# Minibinder design against a Sphingomonadaceae DUF4258 protein

The target is a DUF4258 domain-containing protein from Sphingomonadaceae, and the sequence used may be just one domain of it. Its binding site is largely helical, with aromatic and aliphatic side chains beside a pair of aspartates.

Target sequence: MIGTHYAVNAPMTNHALCRQQQRSIPQAVIDALLDFGERRPAGDGAESVYFTKRTWRRFASYVGVAVKGFERYRSCYVIEARDGTIVTAAFRH

Starting minibinder, 67 residues: SEELRRFIEEQLREFRRYVEELRRELEAAGGSSREAIQRFAGEVALHALSFLRRVRVAIAQDLAARQ

The predicted pose of the binder on its target:
């Protein structure tokens, strides 16, 4: 496929976008999870992407004191399909 | 590719525009407190992360499309 337009953000299913909006999860949190998060298989080639203590600390070190506004998202995770599509975004308990 | 280069240049221009907007906000807020400067730096870092991700993905897409 010849694309005439590069994606600005990781593609998301309608379900994941709806959950992101309902839970008011900032795009910066999605981006941080994709770059810093620990990954674990979630079936069918998908991965669960989430913060551990270590990966959160790396993220916090990167952004400095600005991380204080993001502490409530430490329990966020995404499920990323094999093709890079975000199929859910939510909070863990 | 020329399309990839133009896309990257567009992303860089958008990043610069955002940083300039943040700089103006910092100056309007007085611009002198350590907390305000540190918050500015952290917000720049967040947008830089998003910019770099978009560039990495675009490069991968361009390489995948080449024969």
């Amino acid at each position: 496929m010849i694309g005439t337009h590069y994606a600005v953000n990781a593609p998301m299913t309608n379900h994941a976008l709806c959950r992101q909006q309902q839970r008011s999860i900032p795009q910066a949190v999605i981006d941080a999870l994709l770059d810093f998060g620990e990954r674990r298989p979630a079936g069918d080639g998908a991965e669960s992407v989430y913060f551990t203590k270590r990966t959160w600390r790396r993220f916090a070190s990167y952004v400095g004191v600005a991380v204080k506004g993001f502490e409530r998202y430490r329990s966020c995770y995404v499920i990323e399909a094999r093709d890079g599509t975000i199929v859910t975004a939510a909070f863990r308990h | 590719s020329e399309e990839l280069r133009r896309f990257i240049e567009e992303q860089l221009r958008e990043f610069r525009r955002y940083v300039e907007e943040l700089r103006r906000e910092l100056e309007a807020a007085g611009g002198s407190s350590r907390e305000a400067i540190q918050r500015f730096a952290g917000e720049v870092a967040l947008h830089a992360l998003s910019f770099l991700r978009r560039v990495r993905v675009a490069i991968a897409q361009d390489l995948a499309a080449r024969q």

All structures and changes in binding described here are computed, and none has been checked by measurement.

The binder has two helices joined by a loop. In the starting model, its second helix lies across target F36, F59, Y62 and F70 and the acidic D31 and D35, while residues near both ends of its chain gather around target Y6. Every substitution is in the binder, and each mutant is made from the running best, initially the starting design.

## The second helix and the target's aspartate pair

The L49A+A58F mutant looks, in prediction, like a worse binder than the running best. Binder L49 originally rests against target D31, D35, F36 and Y62, and binder A58 against target Y6. The mutant cannot be placed reliably. Alanine may leave a gap, or phenylalanine may crowd its neighbours.

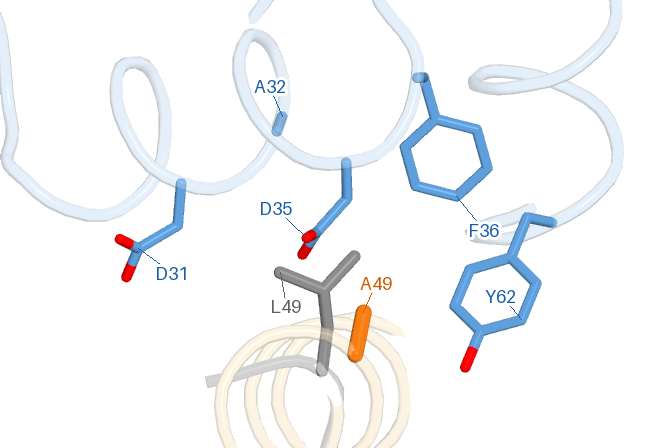
L49A with target D31, A32, D35, F36 and Y62, showing the old side chain in gray, the new one in orange and target residues in blue. These views use one predicted model apiece and draw its polar contacts as dashes; the text goes by what most predictions agree on, which may be fewer bonds.

Basically, R39K+R53W pushes predicted binding downward. Binder R39 only grazes target V65, whereas binder R53 lies against target D31 and L34 and forms a salt bridge with D35. No dependable structure emerges, but losing that charge pair seems a likelier cause than the conservative lysine substitution.

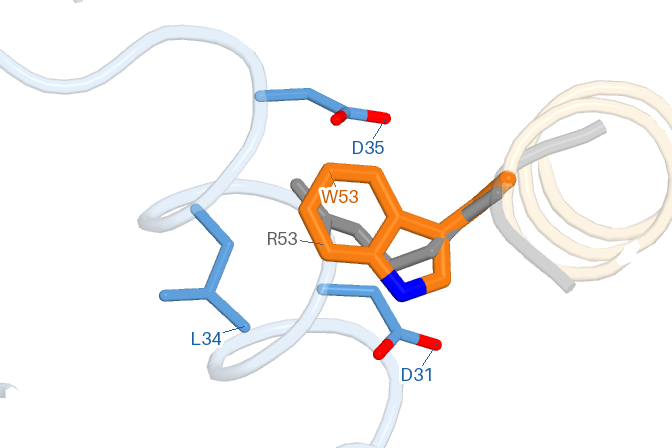
R53W overlaid on the earlier design's pose, with target D31, L34 and D35.

Once Q38I+R54W is in the sequence, affinity is expected to be lower. Binder Q38 contacts target V65, and binder R54 contacts target V8. Hydrophobic replacements might seem suited to two valines, but the mutant's position is uncertain and the contacts do not explain the loss.

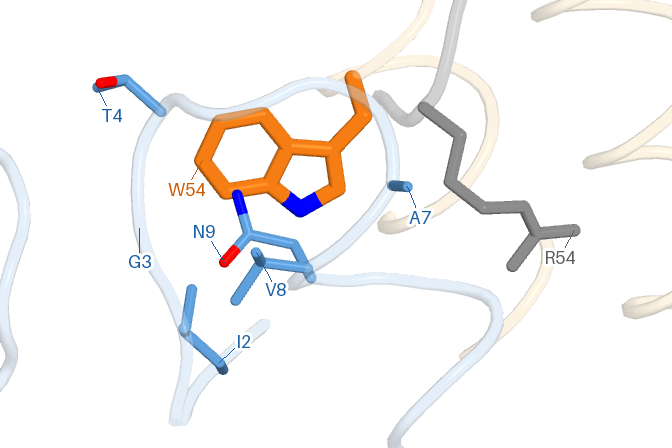
R54W among target I2, G3, T4, A7, V8 and N9.

Engineered into the running best, E3D+R53E loosens modelled binding. Binder E3, which touches target T4 and Y6, becomes shorter, and the binder's partner for target D35 reverses its charge. Repulsion from the aspartate pair is plausible, although there is no trustworthy pose to show it.

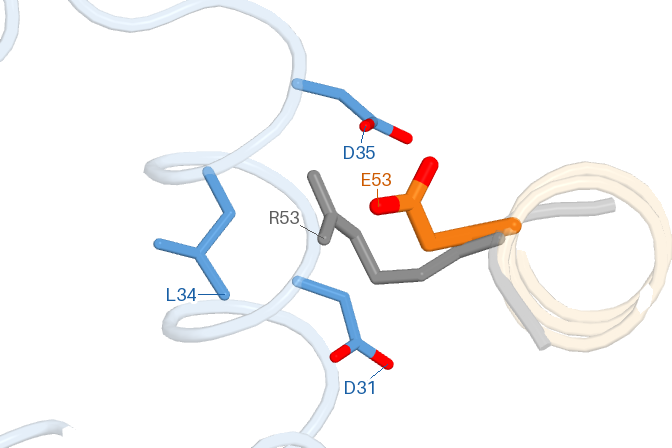
R53E superimposed on the earlier design's pose, beside target D31, L34 and D35.

Modelling R39K+R53V suggests poorer binding to the target. The new contacts are unresolved, but a short, uncharged valine cannot replace the salt bridge to target D35. Since R39K also accompanied R53W, a contribution from the lysine cannot be excluded.

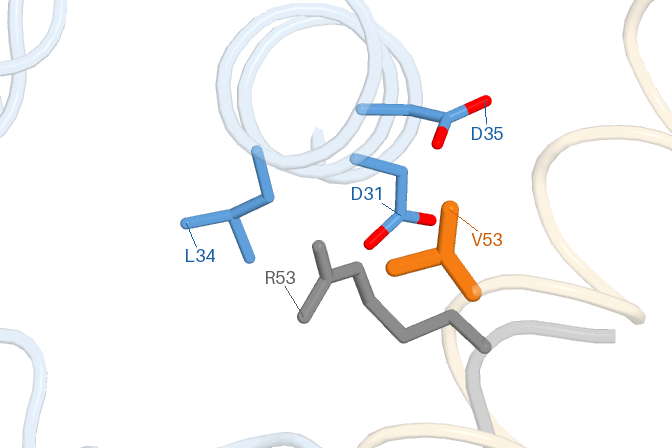
R53V beside target D31, L34 and D35.

The E3M+L46T mutant looks like a weaker predicted binder than the running best. Binder L46 normally nestles among target A28, F59, V63 and F70, a hydrophobic pocket that probably suits the smaller, polar threonine poorly. With no reliable placement, that effect cannot be separated from changing binder E3 near target T4 and Y6.

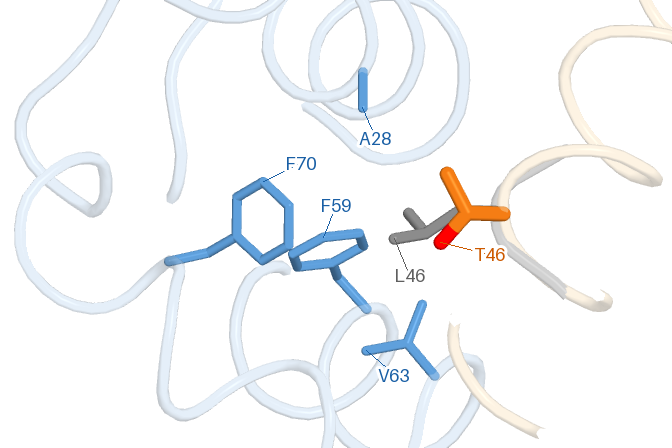
L46T laid onto the earlier design's pose, with target A28, F59, V63 and F70.

In short, Q38Y+R53K moves computed binding downward. Lysine keeps the positive charge that pairs with target D35, but lacks arginine's reach and its broad hydrogen-bonding group. That may matter, as may the bulkier tyrosine near target V65, and the model is too uncertain to decide.

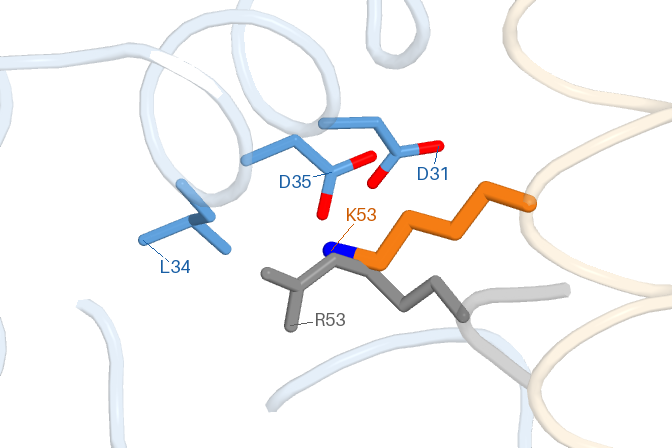
R53K next to target D31, L34 and D35.

With E3Y+R53Y in the sequence, predicted affinity is lower. Tyrosines replace both the binder glutamate near target Y6 and the arginine paired with target D35, and no clear binding mode results. The missing salt bridge is again a reasonable suspect. The starting design remains the running best.

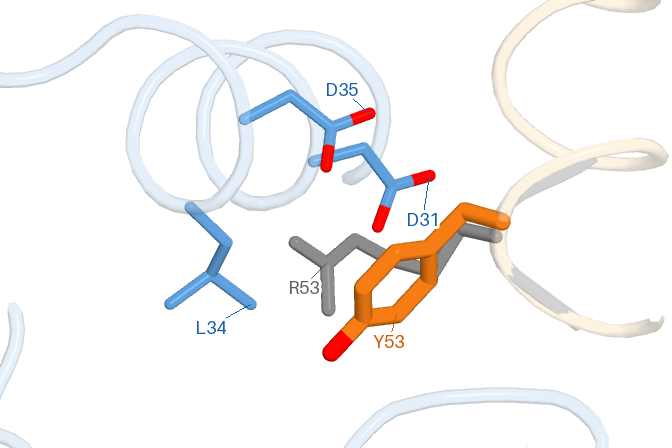
R53Y overlaid on the earlier design's pose, near target D31, L34 and D35.

## The flanks of the interface

Built into the running best, E43V+Q61R tightens predicted binding. Binder position 43 only brushes target A66 before and after. At binder position 61, glutamine lay against target Y6, while arginine contacts the target's loop residue D83 and hydrogen-bonds to its backbone.

The whole binder also shifts. Its R39, L46 and S50 gain packing against target V65, A32 and D31, respectively, while its Q38, L46 and L49 lose packing against target V65, V63 and D31. The loop contact may supply a useful anchor, but neither substitution is tested alone. Both are carried forward.

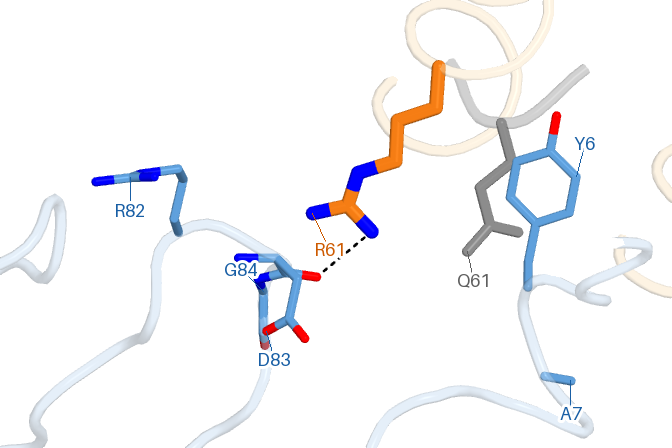
Q61R with target Y6, A7, R82, D83 and G84.

Calculations on Y18E+I59T suggest better binding to the target. Neither original residue makes a lasting target contact, nor does the new threonine. Binder E18 comes near the like-charged target D31, which would ordinarily be unfavorable, so the contacts do not account for the gain. This mutant becomes the running best.

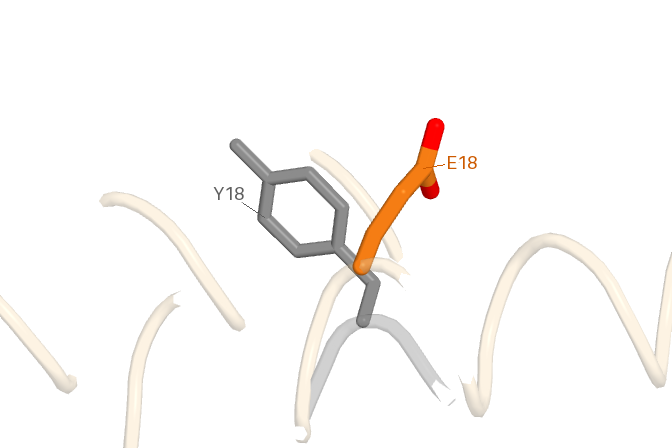
Y18E, with no target residue close enough to be drawn.

## The middle of the binding face

The L49A+L63R mutant looks far worse than the running best in predicted binding. Binder L49 sits against target D35, F36 and Y62, whereas binder L63 has no persistent partner on the target. The mutant has no dependable pose, but lost packing against the two aromatic rings is the more obvious explanation.

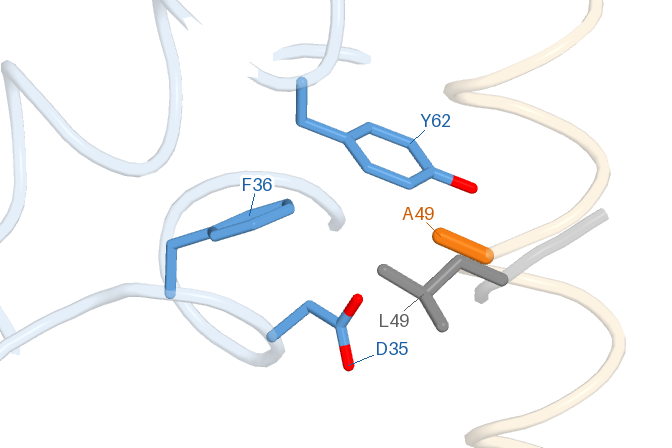
L49A facing target D35, F36 and Y62.

Basically, S33D+L49A drives modelled binding sharply downward. Binder S33 is a loop residue without a regular target contact, and the mutant again cannot be placed. Three different pairings containing L49A have now lost ground, suggesting that leucine's bulk against target F36 and Y62 matters.

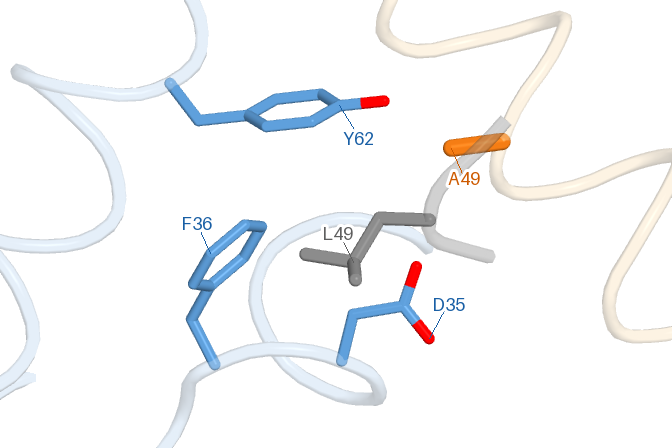
The L49A substitution of S33D+L49A, with target D35, F36 and Y62.

Once E35Y+R53W is present, affinity is predicted to be much lower. Binder E35 scarcely reaches target V65, but in the running best binder R53 forms salt bridges with both target D31 and D35. Tryptophan can make neither, which probably contributes, though its actual contacts are uncertain.

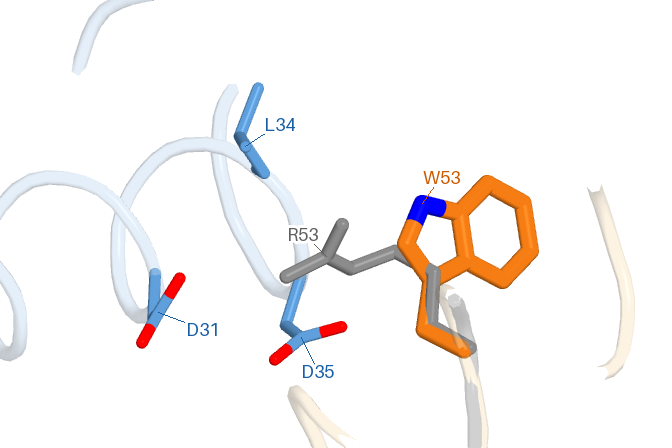
R53W superimposed on the earlier design's pose, with target D31, L34 and D35.

Engineered into the running best, A45I+S50P greatly loosens computed binding. Binder A45 fits against target Y62 with a backbone hydrogen bond, and binder S50 hydrogen-bonds to target D31 and, through a backbone contact, D35. No convincing complex results. Isoleucine could crowd the tyrosine, while proline removes the serine hydroxyl and could distort the helix.

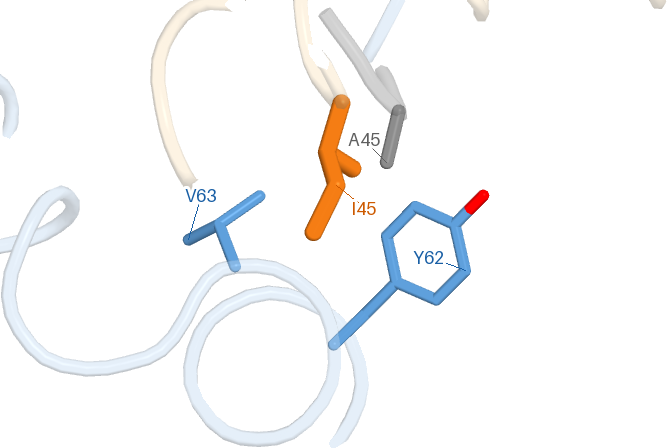
A45I beside target Y62 and V63.

Modelling L46Y+H47N suggests much poorer binding. In the running best, binder L46 is set among target A32, F59 and F70, while binder H47 only skims target A28. The mutant's placement is unresolved, but tyrosine may be too large and polar for the pocket. Together with L46T, this hints that leucine's size and hydrophobicity both count.

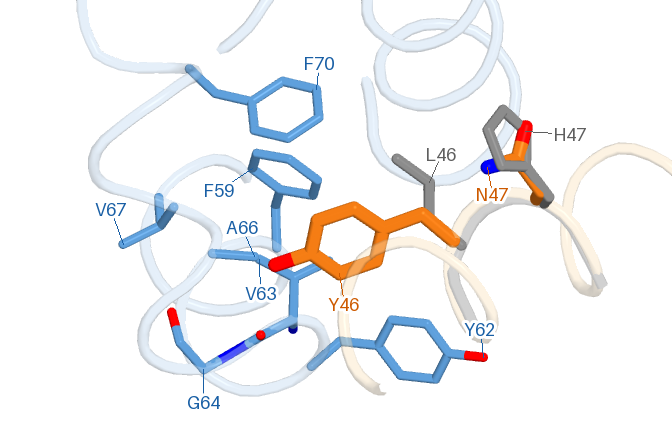
L46Y+H47N laid onto the earlier design's pose, with target residues including F59, Y62, V63 and F70.

## The binder's framework and polar contacts

The L22A+L63R mutant looks like a better binder than the running best in the prediction. Neither position holds a steady target contact before or after. The pose shifts, and binder R61 loses its packing against target D83 while keeping the backbone hydrogen bond, none of which explains the improvement. Both substitutions are kept. The presence of L63R here also strengthens the case that L49A was the problem in L49A+L63R.

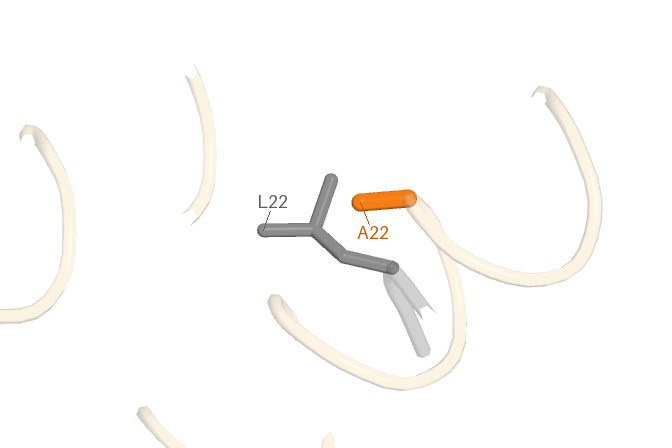
L22A, with no target residue within drawing distance.

Put simply, R53H+R61N pushes predicted binding far downward. Binder H53 touches target D31, L34 and D35, but offers a hydrogen bond to D35 in place of arginine's salt bridges. Binder N61 loses the hold on the target D83 backbone. The binder shifts and its R56 gains a salt bridge to target D35, apparently without making up the difference. Either arginine, or both, could account for the loss.

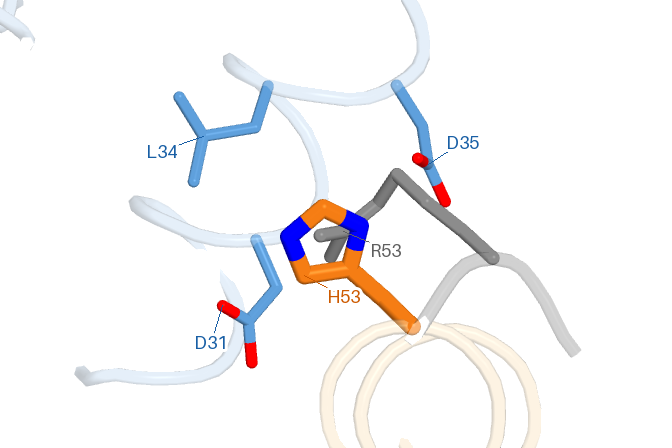
R53H alongside target D31, L34 and D35.

## The binder's loop and the early turns of its second helix

With S32D+S33D in the sequence, affinity is expected to be higher. These binder loop positions have no consistent target contact as either serine or aspartate. Aspartates near the start of a helix can stabilize it, so an indirect effect is possible, but the interface offers no explanation. The pair joins the running best.

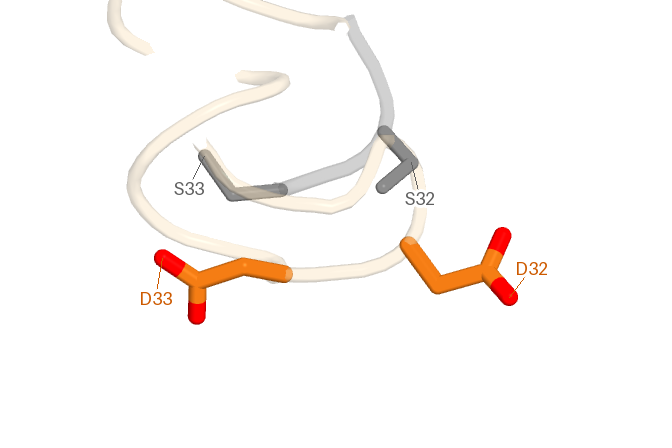
S32D+S33D, with no target residue near enough to appear.

Introduced into the running best, G42L+V43W greatly weakens modelled binding. Binder G42 lightly touches target V63 and A66, and binder V43 just reaches target A66. The mutant cannot be positioned with confidence. Two much larger side chains may hold the helices apart, since a light contact need not mean spare room.

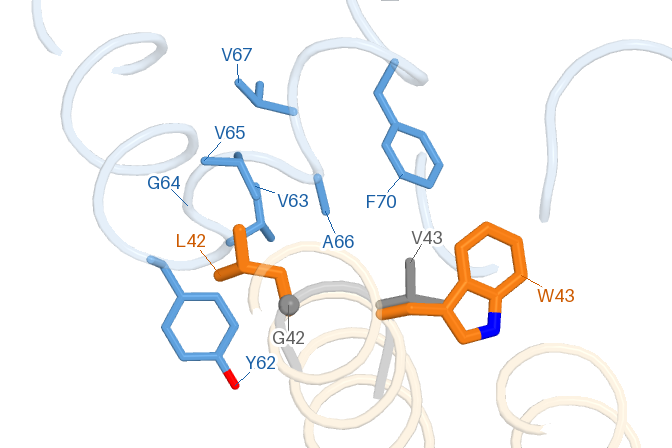
G42L+V43W overlaid on the earlier design's pose, with target Y62 through V67 and F70.

## The whole interface

The overall best design carries Y18E+L22A+S32D+S33D+E43V+I59T+Q61R+L63R. It is predicted to bind far better than the starting design, and its interface is modelled with confidence.

Final sequence: SEELRRFIEEQLREFRREVEEARRELEAAGGDDREAIQRFAGVVALHALSFLRRVRVATARDRAARQ

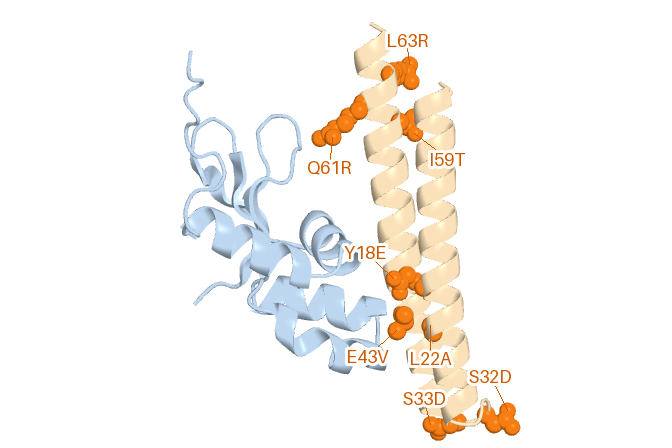
The final complex, with the target in pale blue, the binder in pale orange and side chains that differ from the start as orange spheres.

The predictions favor a binder helix with two leucines at its hydrophobic centre: L46 among target A28, F59, V63 and F70, and L49 against target D35, F36 and Y62. Beside them they favor small residues, with binder A45 against target Y62 and binder S50 hydrogen-bonding to target D31.

For the acidic part of the site, they favor arginine. Binder R53 and R56 form salt bridges with target D35, and every mutant replacing R53 fares worse, even though it ends up near the target's own positively charged R39. Binder R61 reaches the backbone of target D83, binder R54 lies against target Q27 and D31, and binder R39 rests on target A66. The retained framework and loop substitutions are also favored, though only as pairs and for reasons the contacts leave open.

With the caveat that no substitution is tested alone, the predictions argue against shrinking binder L49, putting polar side chains at 46, replacing the arginine at 53, introducing proline at 50, or adding much bulk at 42, 43 and 45.